Mutating a nanobody against a bacterial ABM domain-containing protein

Target sequence: MSKEIFVVETIKAVPGKKDELKRALTKLVPTSRKSPGCLQYNLLEPIDKNDEFLILMCWRKLDDLRNHETSEYVEKFVKEYDQILYDQVKVTEWYQLEI

Starting nanobody sequence: QVQLVESGGGSVQAGGSLRLSCAASGNTLSHYHLGWFRQAPGKEREGVAALSRIRDSTYYADSVKGRFTVSLDNAKNTVYLQMNSLKPEDTALYYCAASLLLASTKPFSPLRYAYWGQGTQVTVSA

The site on the target, a bacterial ABM domain-containing protein, spanned a helical stretch from Leu62 to Asp82, a loop from Leu85 to Val89, and the strand residues Glu9, Ile11, Val91 and Glu93. It mixed hydrophobic side chains with charged ones, most of them acidic. Residues are numbered sequentially along each chain, rather than by an antibody numbering scheme.

All structures and changes in binding described here were computed, and none was measured. Each step mutated the baseline, meaning the best design up to that point, and was compared with it. The first baseline was the starting nanobody, which could not be placed on the target with confidence.

Step 1 introduced A103N/A114N, and bearing these substitutions the binder was predicted to bind the target more strongly. A defined pose emerged, with both new CDR3 side chains at the interface. Asn103 hydrogen bonded to the backbone of target Val91 and packed against that residue, while Asn114 hydrogen bonded to target Glu69 and rested on Thr70. Alanine has no polar side chain, so the amides plausibly helped anchor the loop, although their separate contributions were unknown. This variant became the baseline.

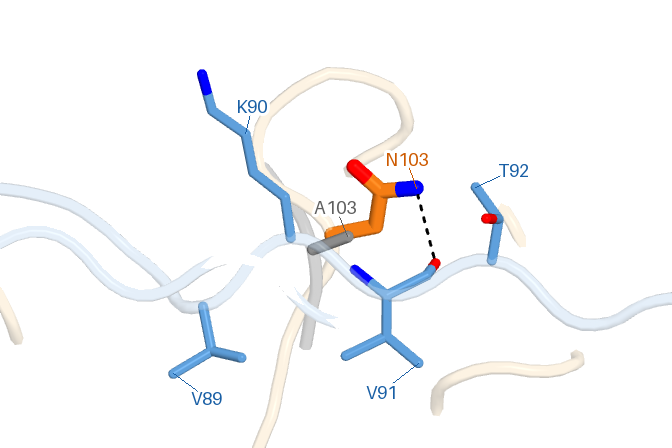
A103N beside target Val89, Lys90, Val91 and Thr92, with the old side chain in gray, the new one in orange and target residues in blue. Here and below, any dashes link polar atoms that lie close in one sampled model; a bond that most other predictions lack is treated as absent in the text.

With Y32R/S57Q in step 2, predicted binding went down. Tyr32 in CDR1 had only grazed target Glu75, and Ser57 in CDR2 had made no lasting contact. An arginine near a glutamate might seem attractive, but the variant had no reliable pose in which to look for a salt bridge. The sparse original contacts did not explain the decline, and the baseline stood.

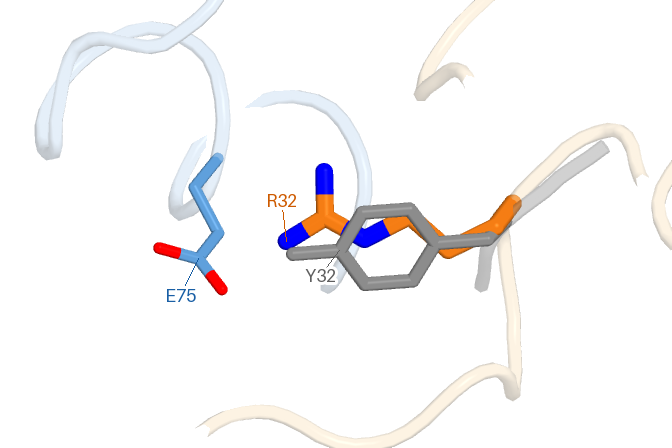
Y32R near target Glu75, with the variant laid onto the earlier design's pose.

In step 3, the S57K/L101V/L111F/Y115K variant was judged a worse binder in the calculations and was set aside. Ser57 had no stable partner, but the other positions, all in CDR3, did. Leu101 had packed against target Glu69 and Val89, Tyr115 had covered target Thr70, and the backbone of Leu111 had hydrogen bonded to target Arg66. The mutant's placement was uncertain. Shortening Leu101 or removing the ring of Tyr115 may have cost useful packing, but no single mutation could be blamed.

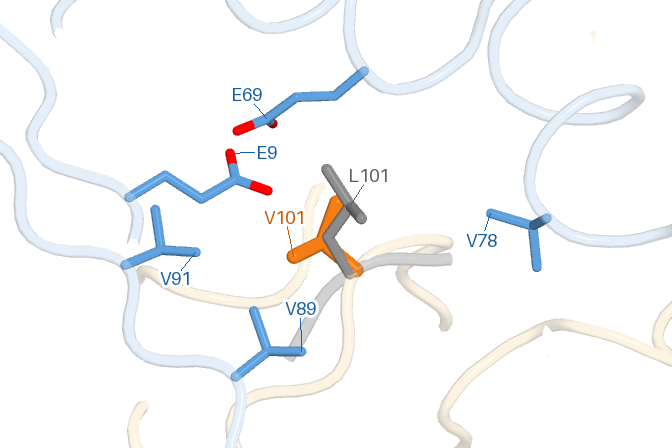
L101V among target Glu9, Glu69, Val78, Val89 and Val91.

Step 4, Y59R/S104D/T105Q/Y115D, yielded a binder expected to grip the target less firmly than the baseline. Tyr59 in CDR2 and Thr105 in CDR3 had lacked consistent contacts, Ser104 had brushed target Asp87, Gln88 and Val89, and Tyr115 had lain against target Thr70. No dependable pose remained. The variant added aspartates facing an already acidic site and again gave up the Tyr115 ring, either of which could have hurt. It was dropped.

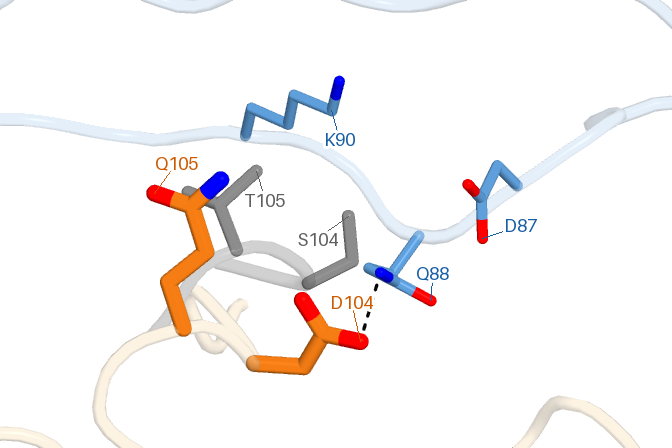
S104D and T105Q with target Asp87, Gln88 and Lys90.

The binder bearing R55V/L100K, in step 5, fell far short of the baseline in predicted binding. Arg55 in CDR2 had made only slight contact with target Tyr86, whereas Leu100 in CDR3 had packed against Glu75 and Val78 on a target helix. The variant could not be positioned with any certainty. Lysine may have been a poor substitute on that partly hydrophobic patch, even with a glutamate nearby, and losing the charge of Arg55 may also have mattered. Neither mutation was kept.

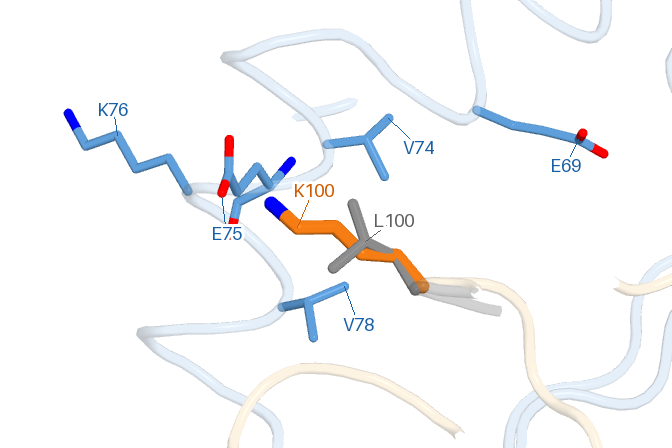
L100K laid onto the earlier design's pose, near target Glu69, Val74, Glu75, Lys76 and Val78.

Carrying S104I/L111G in step 6, the binder was modelled as binding less strongly, and the baseline stayed. Ser104 had only skimmed the target loop at Asp87 to Val89, and Leu111 had bonded to target Arg66 through its backbone. Glycine can in principle make the same bond, so the old contacts did not readily explain why the pose became uncertain. One possibility was that glycine left this part of CDR3 too flexible.

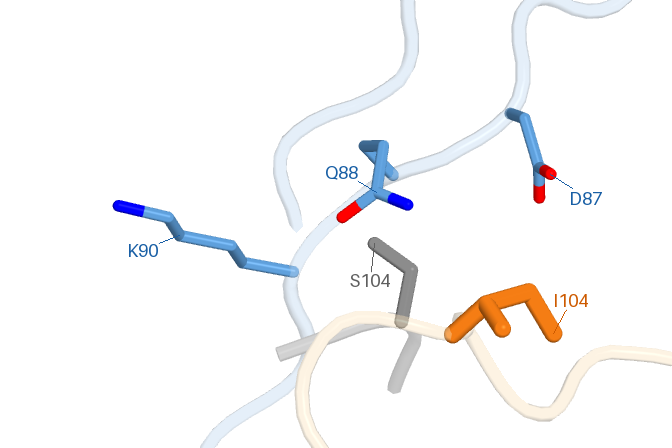
S104I next to target Asp87, Gln88 and Lys90.

With S52R/L111F in step 7, computed binding went up. Phe111 kept the backbone hydrogen bond to target Arg66 and added packing against Leu62, Arg66 and Glu93, whose nonpolar portions can suit a broad ring. In CDR2, Arg52 packed on target Gln88, where serine had made a hydrogen bond. Elsewhere, Asn103 lost its bond to target Val91, and binder Arg112 was no longer close to the like charge of target Arg66. Both mutations were carried forward. L111F had also appeared in step 3, showing that a losing combination need not condemn each of its members.

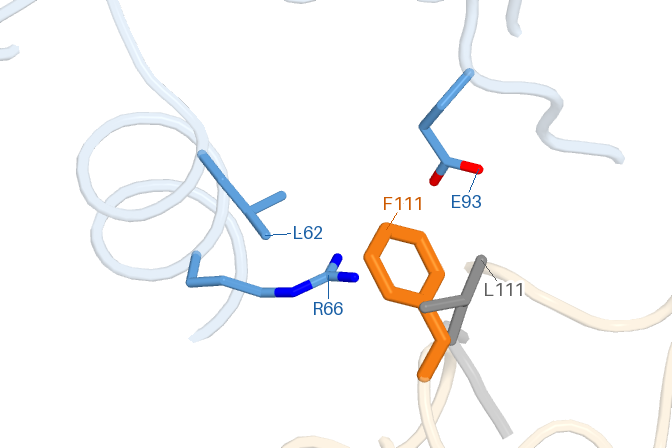
L111F with target Leu62, Arg66 and Glu93.

The Y32H/L100H variant of step 8 was judged far worse in predicted binding and was discarded. In the current baseline, Tyr32 hydrogen bonded to target Glu75 and Leu100 packed against the same residue. With histidines at both positions, no trustworthy pose was found. Histidine has less reach than tyrosine and is more polar than leucine, so both contacts may have suffered. As in step 5, a large decline accompanied a polar replacement for Leu100, though neither step tested it alone.

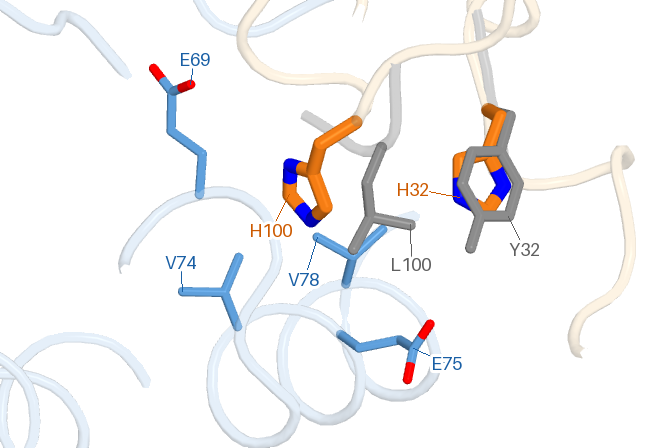
L100H and Y32H laid onto the earlier design's pose, with target Glu69, Val74, Glu75 and Val78.

Step 9, H31Y/I54K, gave a binder predicted to hold the target more firmly. Ile54 in CDR2 had simply packed on target Leu85 and Asp87. Lys54 preserved that packing, formed a salt bridge with target Asp82, and hydrogen bonded to the backbone of Asp82 and Leu85. Lysine suits such a spot, where a helix ends and backbone oxygens can accept bonds from its amino group. In CDR1, Tyr31 still packed on target Lys79 but lacked the histidine's hydrogen bond to Asp82, and binder Thr105 lost its packing on target Lys90. The contacts pointed toward the lysine, but the pair was tested and adopted together.

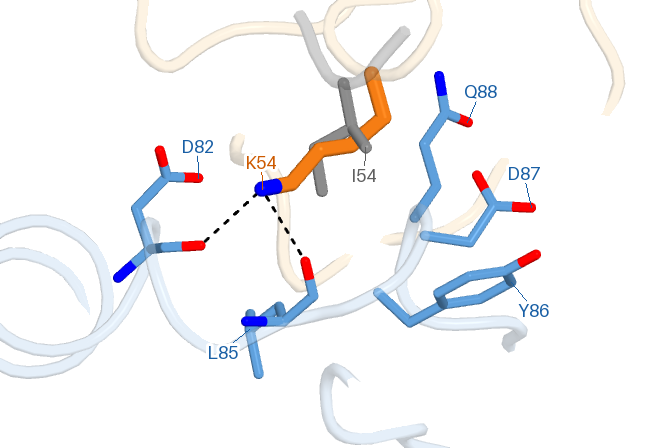
I54K with target Asp82, Leu85, Tyr86, Asp87 and Gln88.

In step 10, the binder bearing N27G/K54T underperformed the baseline by a wide margin in the prediction. Thr54 kept none of the lysine's contacts with target Asp82, Leu85 and Asp87, presumably because it was short and uncharged. In CDR1, Asn27 had hydrogen bonded to target Lys79, whereas Gly27 merely grazed Glu75. The backbone bond from binder Gln1 to target Glu75 also disappeared. Polar anchors had been removed from both loops, and the variant was rejected.

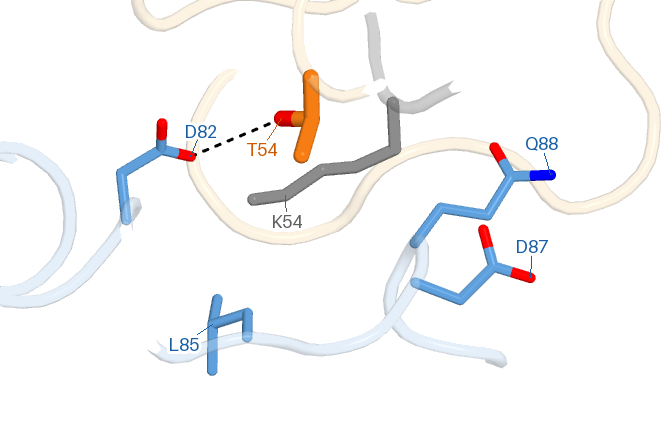
K54T near target Asp82, Leu85, Asp87 and Gln88.

Bearing Y31D alone in step 11, the binder was expected to bind less strongly. Tyr31 had packed against target Lys79, but Asp31 hardly reached it. Although the charges were complementary, no salt bridge appeared. This suggested that covering the lysine's hydrocarbon chain was worth more here than offering it a short acidic partner. Tyr31 stayed.

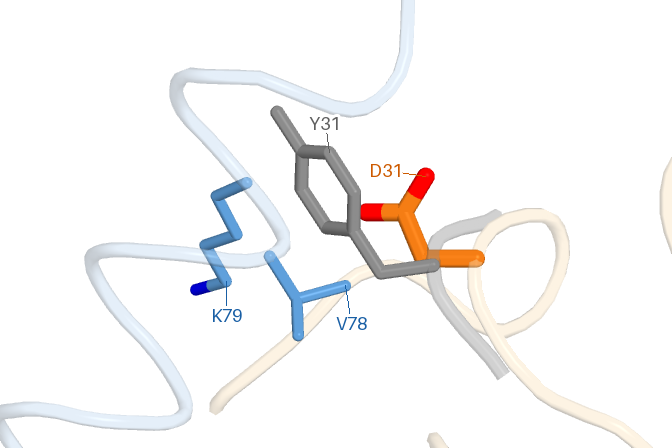
Y31D beside target Val78 and Lys79.

With S99T/L101W in step 12, modelled binding rose. Position 99 in CDR3 had no persistent target contact as either serine or threonine. Leu101, by now only just touching target Val89, gave way to a tryptophan that packed on Leu85, Asp87 and Val89 and hydrogen bonded to Asp82. An indole combines a large nonpolar face with a hydrogen bond donor, a good match for this mixed surface. Nearby, Leu100 gained packing on target Val74, and Asn103 packed on target Glu69 and bonded to its backbone. Tryptophan was the likelier contributor, though untested alone, and both mutations entered the baseline.

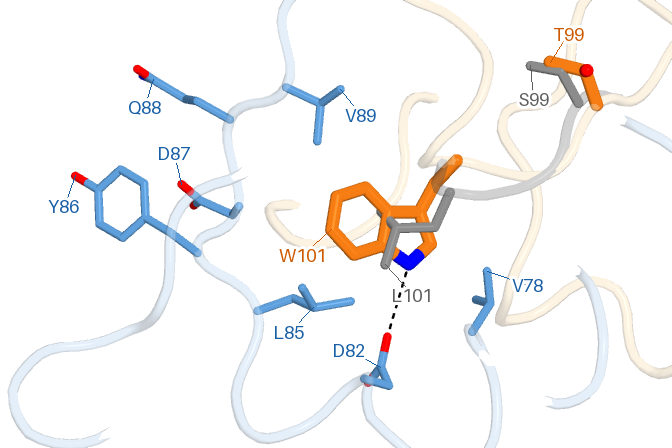
L101W and S99T with target Val78, Asp82, Leu85, Tyr86, Asp87, Gln88 and Val89.

The H33V/S104I/S109D/P110E variant of step 13 was judged better in computed binding and became the baseline. Positions 33 in CDR1 and 109 and 110 in CDR3 had no regular contact with the target before or after. Ile104 lightly touched target Val89 and Val91, where serine had brushed only Val91, and binder Tyr115 lost a hydrogen bond to target Glu75. These contacts did not account for the gain, which may have come from loop shape.

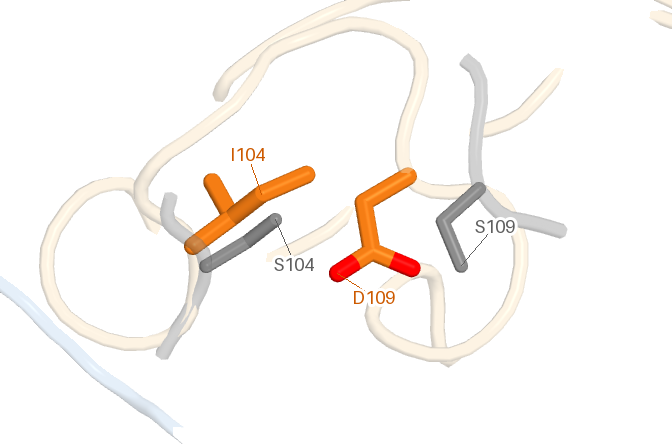
S104I and S109D, with no target residue close enough to be drawn.

Step 14, S57T, produced a binder predicted to grip about as firmly as the baseline. Neither serine nor threonine engaged the target from this CDR2 position, so the extra methyl group apparently had nothing to act on. Ser57 was retained.

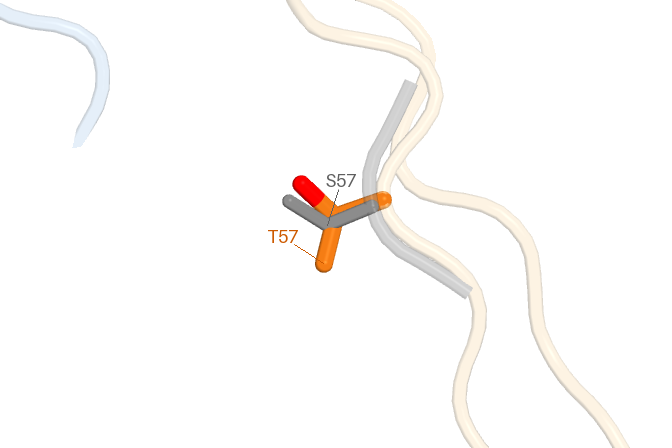
S57T, with no target residue near enough to be shown.

The binder bearing R53K/K54I, in step 15, was predicted to perform far below the baseline. Arg53 in CDR2 had formed a salt bridge with target Asp82, which Lys53 did not maintain despite having the same charge. Ile54 packed on target Asp82, but its side chain could not reproduce the lysine's bonds to the backbone of Asp82 and Leu85. The pose shifted. Trp101 lost its hydrogen bond to target Asp82 and its packing on Leu85, and it replaced Leu100 against target Val74, while Tyr115 regained its bond to target Glu75. The network around Asp82 thus appeared to hold the binder in register, and the baseline was kept.

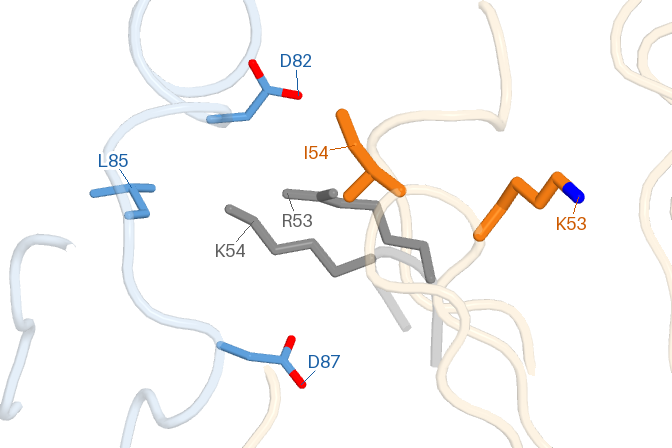
K54I and R53K with target Asp82, Leu85 and Asp87.

Carrying T105G in step 16, the binder was computed to bind more strongly. Thr105 had by then been hydrogen bonding to the backbone of target Val89 and Val91 and packing on Lys90, whereas Gly105 only brushed Val89. Binder Gln1 also lost a backbone bond to target Glu75. In exchange, Arg52 bonded to the backbone of target Asp87, Arg112 packed on target Val91, and Asn114 bonded to target Arg66. Removing the side chain may have let the loops settle more favorably, so a residue's own contacts were an incomplete guide to its value. The mutation was adopted.

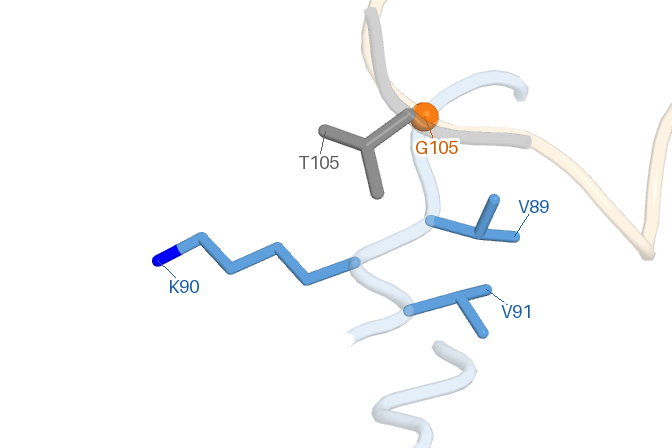
T105G alongside target Val89, Lys90 and Val91.

With Y31K/N103Y in step 17, predicted binding dropped sharply. Tyr31 had packed on target Val78, Lys79 and Asp82. Lys31 kept the latter two and made a backbone hydrogen bond to target Gln88, but left Val78. Tyr103 replaced the asparagine's bond to the backbone of target Glu69 with bonds to Glu69 and Glu93, and packed on Val91 and Glu93. The pose moved, bringing binder Gln1, Val33 and Arg55 into new contacts with target Glu75, Gln88 and Tyr86, respectively. However, Asn27 lost a hydrogen bond to target Glu75, and Arg52 and Arg55 lost their hydrogen bond and salt bridge to target Asp87. The new contacts apparently did not compensate, and the variant was not kept.

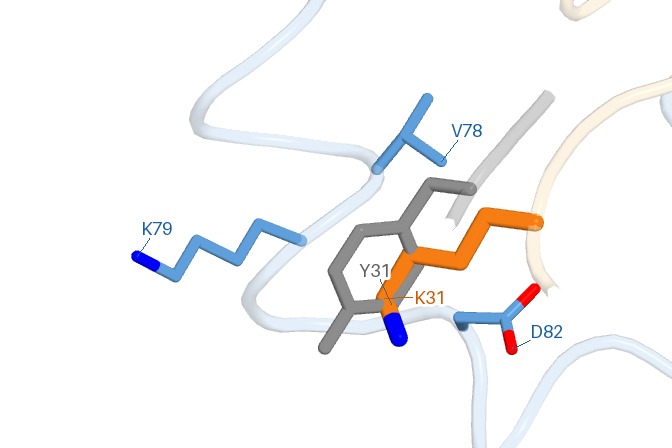
Y31K with target Val78, Lys79 and Asp82.

The best design overall was therefore the one from step 16, carrying H31Y/H33V/S52R/I54K/S99T/L101W/A103N/S104I/T105G/S109D/P110E/L111F/A114N. It was predicted to bind far better than the starting nanobody, with a confidently modelled interface.

Final nanobody sequence: QVQLVESGGGSVQAGGSLRLSCAASGNTLSYYVLGWFRQAPGKEREGVAALRRKRDSTYYADSVKGRFTVSLDNAKNTVYLQMNSLKPEDTALYYCAATLWLNIGKPFDEFRYNYWGQGTQVTVSA

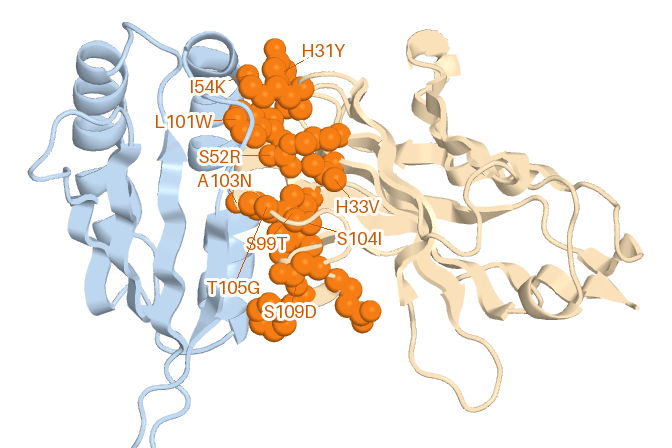
The whole final complex, with the target in pale blue, the binder in pale orange and side chains that differ from the start as orange spheres.

Taken together, the predictions favored a hydrophobic CDR3 center flanked by polar anchors. Binder Leu100 lay on target Val74 and Glu75, Trp101 covered target Val78, Leu85, Asp87 and Val89 while bonding to Asp82, and the unmutated Leu102 packed on target Ile11, Phe77, Val78 and Val89. The acidic region around target Asp82 and Asp87 favored long, basic CDR2 side chains, especially Lys54, supported by Arg52 and Arg55. In CDR1, the target helix suited an aromatic Tyr31 over Lys79 and an amide at Asn27 bonding to Glu75.

Toward target Arg66 and Glu69, the favored design used amides at binder positions 103 and 114, rings at 111 and 115, and Arg112 in salt bridges with target Glu69 and Glu93, with glycine at 105. Like charges remained close between binder Asp109 and target Glu93, and between binder Arg112 and target Arg66. The predictions argued against a short acid at binder position 31 and, less directly because those mutations came in groups, against polar replacements for Leu100, charged replacements for Tyr115, and giving up Lys54 or Arg53 near target Asp82.